Mutating a nanobody against a NIPSNAP domain-containing protein

The target is a NIPSNAP domain-containing protein, or possibly a single domain of it, and the binder is a nanobody of 112 residues. Every structure and binding outcome here is computed rather than measured.

Target sequence: MSAVFYEIRHYQARPGGRDAWVRYMEDVVLPFQAAGGMSVIASFIDEENPDGYVWIRRFEDEAQREELYAAIYESDRWRNEIRPAVMELLIPEATVVTRVVPTALSALR

Starting nanobody: EVQLVESGGGLVQAGGSLRLSCVASGIDIANYVFAWYRQPPGNERDWVATIDDDSTKYADSVKGRFTVSRDNAKNTLYLQMNSLEPEDTATYYCWDFDRAIWGQGTLVTVSS

The two are predicted to dock like this:
């Protein structure tokens, strides 16, 4: 049975580069993801880690996630323009993703 | 369903070589970023190498000895490990950056 889930994604920007990452995220990545149908719930900076960034996406089920991933990440613009920029601004090996499901009283459903 | 399955691990003497494979199903590896990690017994996972199209990066501890590559026609990632040392003993995992999914791992044991 399919169920709603969220991905909580923790990124580490390169040292001192978080402001540049946030600008790129807001100017390019978030609009592109949203235009592709991605449900972006939240976008945050970490107050204690000066290069830490957190964002959250919601999916109806695994099948929808795979459809959105294909549409967005296999697109020419992602592969040729956006992914190279992301890889220059982040430390990819420091990425942590937690998949979560809401509890009964969660405001996010 | 997207799956990553590692193979090619085993017992090898110091100075020897092994090639690990990671076969992907449910995705086309040409479109995504992948990495190899390893977990030595009783320790945390350590990053080993990353491959993004033609760009490769390596941890200092393996640079010059390990080579990551891929064969898009076989939908398979490889880690060629040469000049193996006992410190390379670990379970090796491949990892998909975008989905943050791991394979089940393949054990490499390097005997002195």
């Amino acid at each position: 049975m399919s169920a709603v889930f969220y991905e909580i994604r923790h990124y580490q920007a390169r040292p001192g580069g978080r402001d540049a990452w946030v600008r790129y995220m807001e100017d390019v990545v978030l609009p592109f993801q949203a235009a592709g149908g991605m449900s972006v719930i939240a976008s945050f900076i970490d107050e204690e880690n000066p290069d830490g960034y957190v964002w959250i996406r919601r999916f109806e089920d695994e099948a929808q996630r795979e459809e959105l991933y294909a549409a967005i990440y296999e697109s020419d613009r992602w592969r040729n323009e956006i992914r190279p920029a992301v890889m220059e601004l982040l430390i990819p090996e420091a990425t942590v993703v937690t998949r979560v499901v809401p509890t009964a009283l969660s405001a996010l459903r | 369903e997207v799956q990553l399955v590692e193979s090619g691990g085993g017992l090898v003497q110091a100075g020897g070589s092994l090639r690990l494979s990671c076969v992907a199903s449910g995705i086309d590896i040409a479109n995504y970023v992948f990495a190899w990690y390893r977990q030595p017994p009783g320790n945390e996972r350590d990053w080993v190498a990353t491959i993004d199209d033609d760009s490769t990066k390596y941890a200092d501890s393996v640079k010059g000895r390990f080579t990551v590559s891929r064969d898009n026609a076989k939908n398979t990632l490889y880690l060629q490990m040469n000049s193996l040392e006992p410190e390379d003993t670990a379970t090796y995992y491949c990892w998909d950056f975008d989905r943050a999914i791991w394979g089940q791992g393949t054990l490499v044991t390097v005997s002195s």

Residues are numbered sequentially along each chain, not by an antibody scheme. The target's site combines a helical surface, mixing charges (E66, E74, R79, R83, E93) with aromatic and nonpolar groups (Y69, Y73, M87, P92), and strand and loop residues such as R9, Y11, T95 and V97. The starting binder sets CDR1 against the helical surface, pairs CDR2 aspartates with target R83, and reaches the strands with CDR3. Each round mutates the parent sequence, meaning the best design so far.

The first round makes F97→W in CDR3, which is predicted to come out ahead of the starting sequence. The phenylalanine rests against target M87, P92 and T95. Tryptophan keeps these partners, reaches target Y11, and hydrogen bonds to target T95 and, through a backbone contact, R9. Its larger ring and polar NH probably suit this partly polar surface, outweighing a lost salt bridge between binder D53 and target R83. W97 is carried forward.

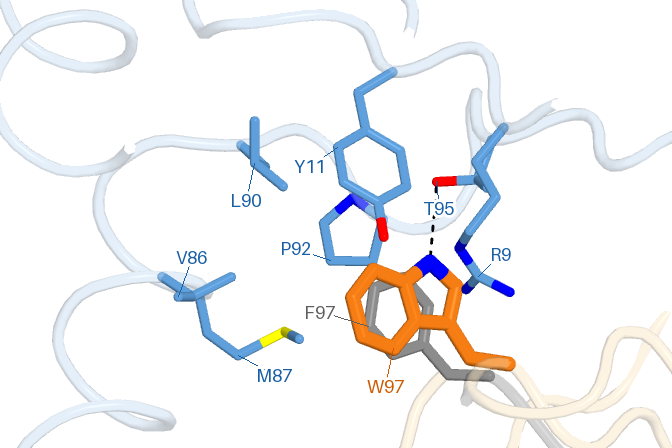
F97→W beside target Y11, M87, P92 and T95, with the old side chain gray, the new one orange and target residues blue. The close-ups each come from a single predicted structure, whose polar contacts are dashed; the text counts only contacts that most of the models share.

In CDR1, the Y32→E variant is expected to be less able to bind than the parent sequence. Tyrosine lies against target Y73 and E74 and hydrogen bonds to E74, whereas glutamate only grazes target R79 and R83. The pose shifts, and binder D52 loses its salt bridge to target R83. Losing the ring's packing is a likely cause, and Y32 stays.

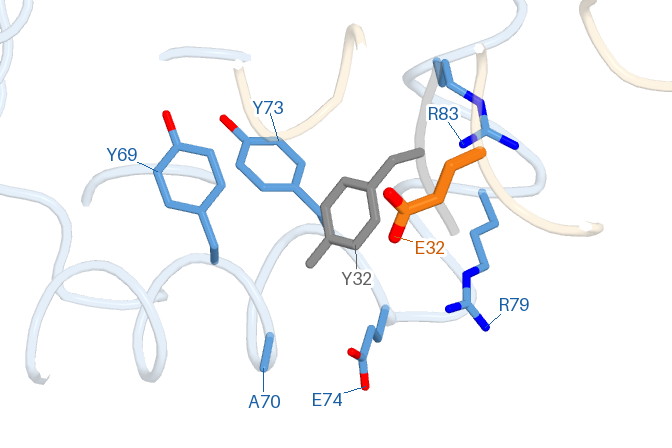
Y32→E with target Y73, E74, R79 and R83.

Carrying Y32→H, the binder is greatly impaired in predicted binding relative to the parent sequence. Histidine preserves the hydrogen bond to target E74 but not the packing against Y73 and E74, and binder W97 and D98 lose their backbone hydrogen bonds to target R9. The bond to E74 alone seems unable to stand in for tyrosine, and the mutation is dropped.

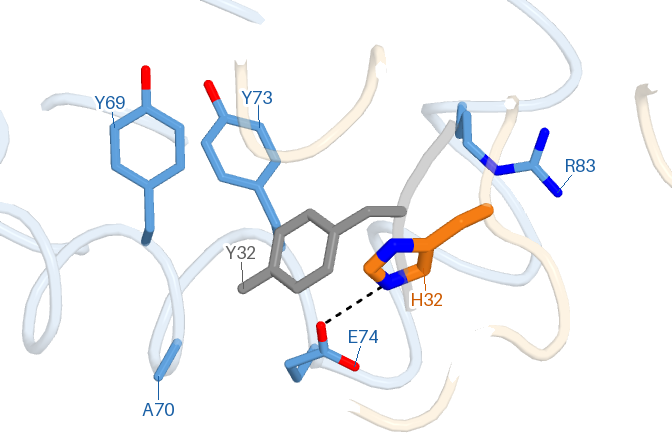
Y32→H with target Y69, Y73 and E74.

K57→G in CDR2 can be called neutral for predicted binding. The lysine forms a salt bridge with target E93 but also sits near the positive target R14, while glycine makes no lasting contact. Removing an attraction and a repulsion together may roughly cancel out. The parent sequence keeps K57.

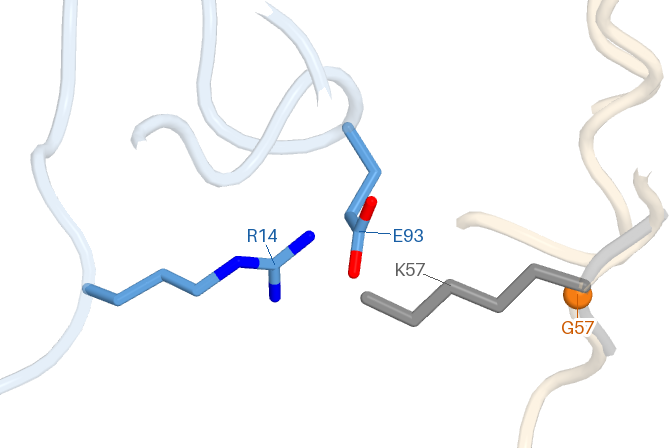
K57→G with target R14 and E93.

When V33→F is tested in CDR1, it is predicted to fall behind the parent sequence. Valine nestles against target R83 and M87. Phenylalanine keeps M87 but trades R83 for target P92, which binder W97 no longer touches. This suggests that the larger side chain competes with the tryptophan for the same surface, and V33 is retained.

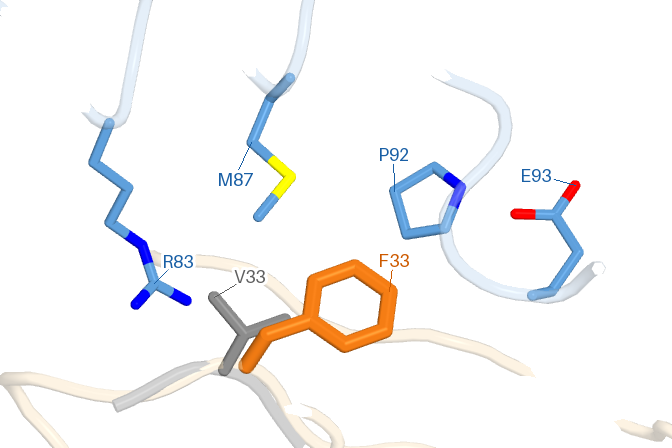
V33→F with target R83, M87 and P92.

The A30→G variant, also in CDR1, is modelled as just as able to bind as the parent sequence. Alanine and glycine both merely brush target R83, so the methyl group appears to contribute little. The mutation is not kept.

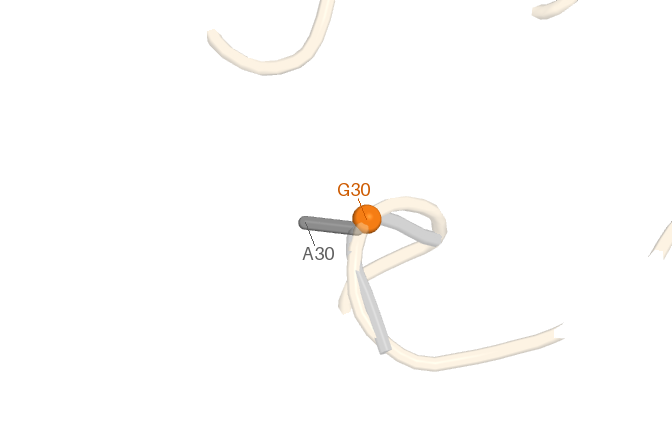
A30→G, with no target residue near enough to be drawn.

With I101→T in CDR3, the binder is unchanged in computed binding. Isoleucine has only a glancing contact with target R65, and the smaller, more polar threonine has no stable partner. The position seems peripheral, and the parent sequence stands.

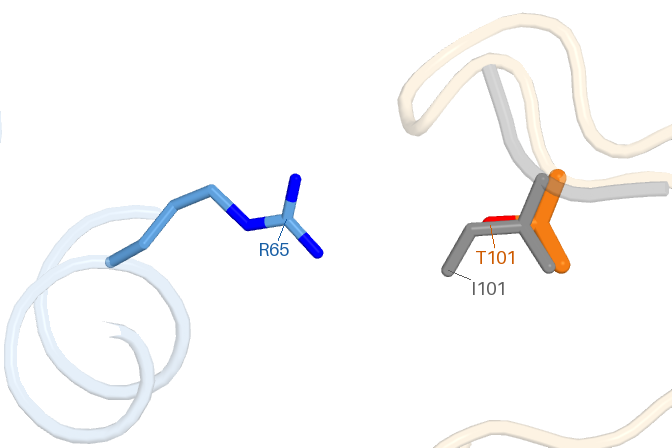
I101→T with target R65.

N31→Y in CDR1 counts as a predicted winner over the parent sequence. Asparagine touches target E74, hydrogen bonds to target R79 and makes a backbone hydrogen bond with target R83. Tyrosine keeps the E74 and R83 contacts and lies against R79 instead of hydrogen bonding to it, a pairing that suits an aromatic ring and a flat guanidinium group. Binder D53 also gains salt bridges to target R79 and R83, although binder R70 now comes near the like charge of R79. The ring may help hold that arginine where D53 can reach it. Y31 joins W97 in the parent sequence.

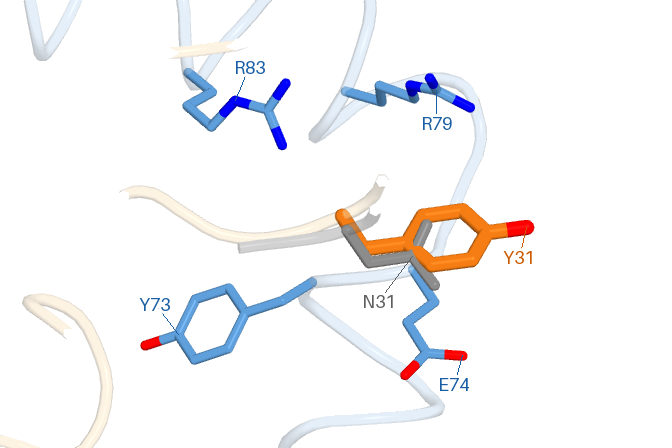
N31→Y with target E74, R79 and R83.

The next round tests Y31→I, which is expected to come out behind this new parent sequence. Isoleucine, like tyrosine, contacts target E74 and R79 and keeps the backbone bond to R83, but binder D53 loses its salt bridges to both arginines. Touching the same residues is apparently not enough to support the surrounding charge pairs, and the mutation is discarded.

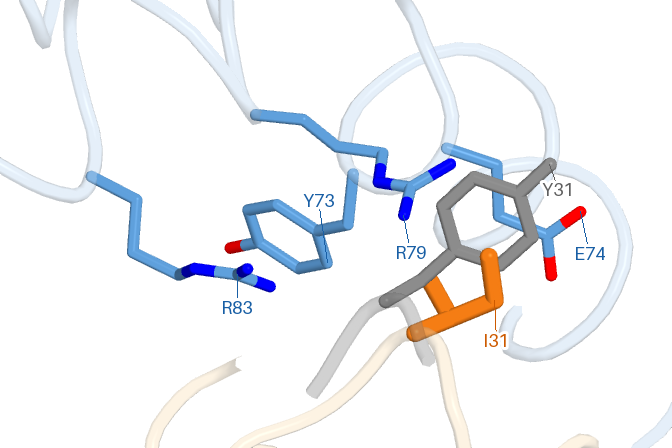
Y31→I with target E74, R79 and R83.

The Y31→Q variant is predicted to leave the binder less able to bind. Glutamine reproduces tyrosine's contacts and adds a hydrogen bond to target R79, yet the salt bridge from binder D53 to R79 disappears. As with the original asparagine, an amide bonded to this arginine seems worth less than a ring laid against it. Y31 remains.

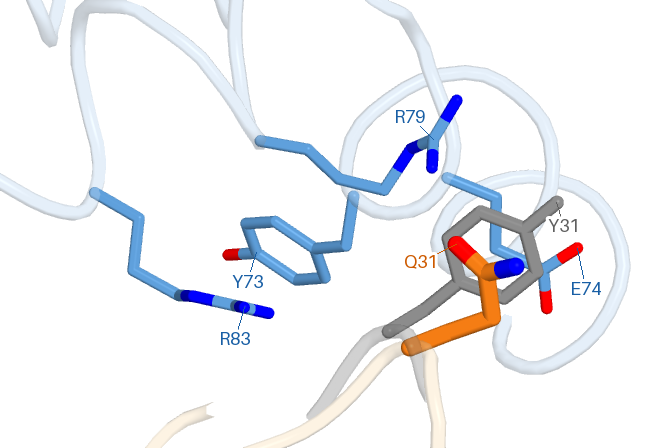
Y31→Q with target E74, R79 and R83.

Carrying A100→F in CDR3, the binder matches the parent sequence in modelled binding. Alanine contacts target V97, and phenylalanine extends to target V96 as well. Binder W95 gains contact with target E93, while binder V33 loses contact with target R83. These changes may offset one another, and the mutation is not adopted.

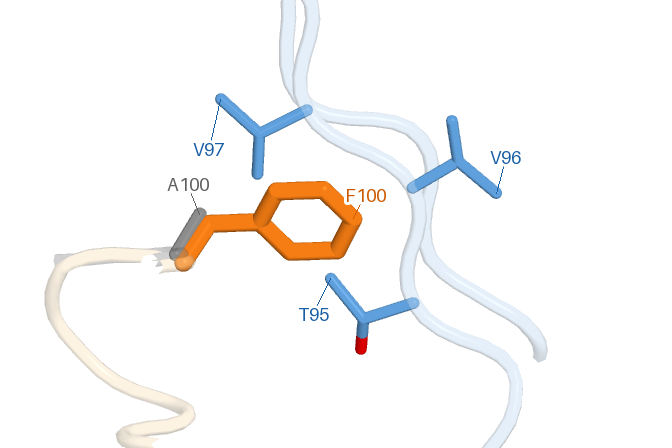
A100→F with target T95, V96 and V97.

A100→L is a predicted loser for binding, and by a wide margin. Leucine sits against target V97 just as alanine does, and binder R99 is no longer close to the like charge of target R65, which should hardly hurt. The contacts do not explain this result, nor does size alone, since phenylalanine is tolerated. A100 stays.

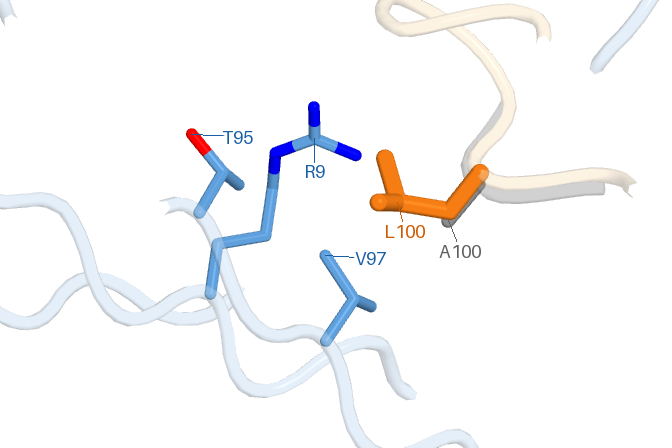
A100→L with target R9, T95 and V97.

Back in CDR1, Y31→V is computed to trail the parent sequence. Valine holds on to tyrosine's contacts with target E74, R79 and R83, but binder D53 again loses its salt bridges to the arginines. The resemblance to isoleucine supports the idea that a branched aliphatic group cannot organize this patch as the ring does. Tyrosine is kept.

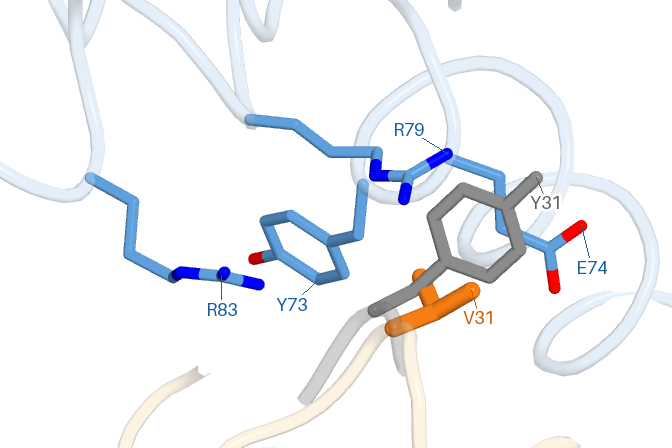
Y31→V with target E74, R79 and R83.

The Y32→D variant is expected to bind less well than the parent sequence. Aspartate gives up tyrosine's contacts with target Y73 and E74 and scarcely reaches target R83. Binder Y31 also loses target E74, and binder D52 and D53 lose salt bridges to target R83 and R79, respectively. New CDR3 contacts with target W78 and V86 apparently fail to compensate, and the mutation is set aside.

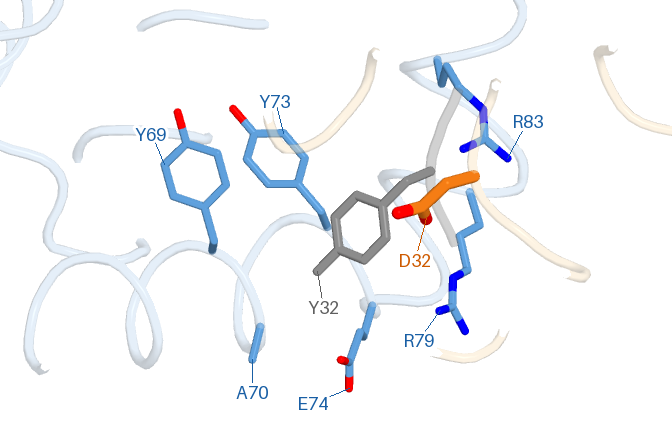
Y32→D with target Y73, E74, R79 and R83.

With Y32→N, the binder is severely impaired in predicted binding. Asparagine likewise leaves target Y73 and E74 for a faint contact with R83, and binder D53 loses its salt bridges. Because asparagine is uncharged, the common problem at this position is probably the missing tyrosine ring more than an added negative charge. The parent sequence is unchanged.

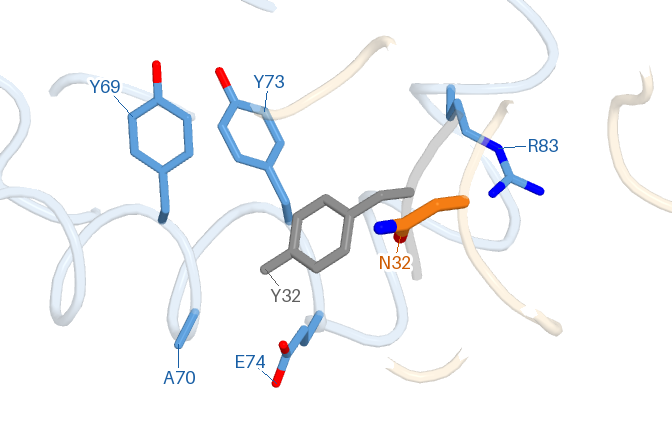
Y32→N with target Y73, E74 and R83.

A100→S in CDR3 rates as neutral for modelled binding. Serine is nearly as small as alanine and keeps its contact with target V97. The salt bridge between binder D53 and target R83 is lost at no evident cost, suggesting that this particular pair is dispensable. Serine is not carried forward.

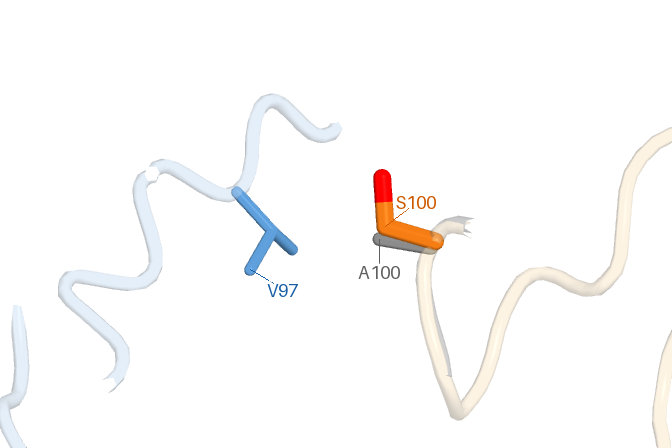
A100→S with target V97.

When I27→M is tested in CDR1, it is predicted to come out level with the parent sequence. Isoleucine only skims target E66, and methionine finds no consistent partner. Binder V2 picks up target E66 and binder W97 reaches target L90, without apparent benefit. I27 stays, seemingly at the margin of the site.

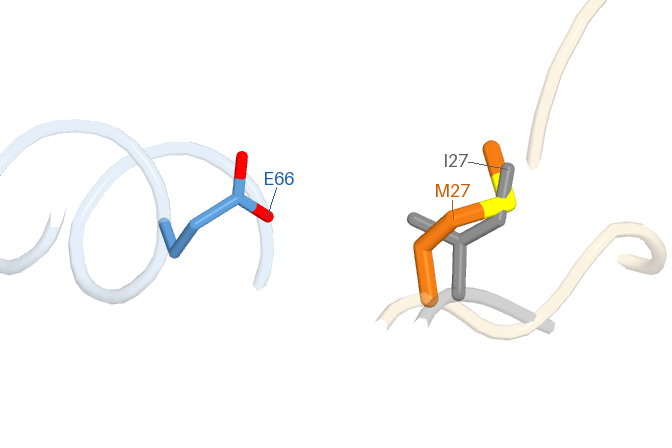
I27→M with target E66.

The Y32→E variant, now made with Y31 alongside it, is predicted to be far less able to bind than the parent sequence. Glutamate again abandons target Y73 and E74 and hardly meets R83. Binder Y31 loses target E74, and binder D53 loses target R79. Although binder R99 gains a salt bridge to target E74, neither that nor the neighboring tyrosine appears to replace Y32, which is retained.

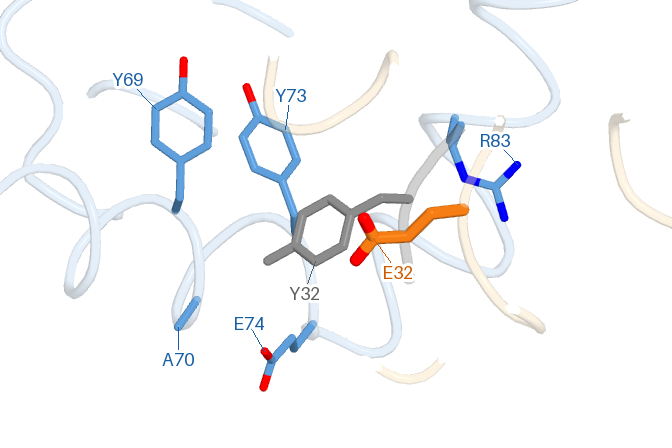
Y32→E with target Y73, E74 and R83.

The best design overall is N31→Y + F97→W. It is predicted to bind far better than the starting nanobody, and its interface is modelled with confidence.

Final nanobody: EVQLVESGGGLVQAGGSLRLSCVASGIDIAYYVFAWYRQPPGNERDWVATIDDDSTKYADSVKGRFTVSRDNAKNTLYLQMNSLEPEDTATYYCWDWDRAIWGQGTLVTVSS

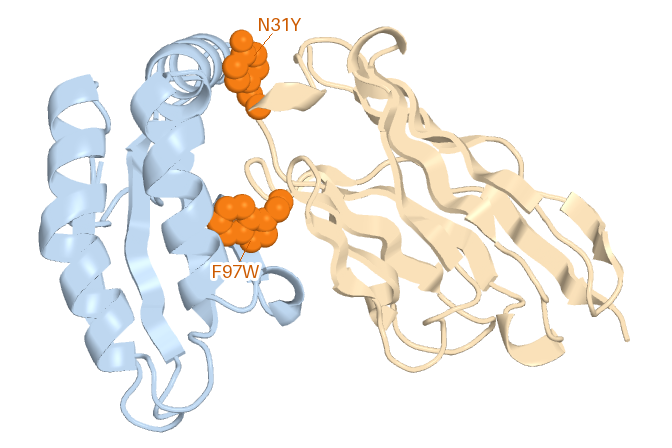
The whole final complex, with the target pale blue, the binder pale orange and the side chains that differ from the start as orange spheres.

Against this target, the predictions favor aromatic side chains at binder positions 31, 32 and 97. Tryptophan at 97 covers target Y11, M87, P92 and T95 while also hydrogen bonding. Tyrosine at 32 both packs against target Y73 and E74 and bonds to E74, and every replacement tried there fares worse. Tyrosine at 31 lies against target R79 and comes with a salt bridge from binder D53 to that arginine. Binder D52, D98 and R99 supply further polar contacts, though their importance is untested.

The predictions favor valine over phenylalanine at binder position 33, and they disfavor amides or branched aliphatic groups at 31, histidine, asparagine or acids at 32, and leucine at 100, where alanine, serine and phenylalanine do about equally well. The mutations tried at binder positions 27, 30, 57 and 101 make little predicted difference.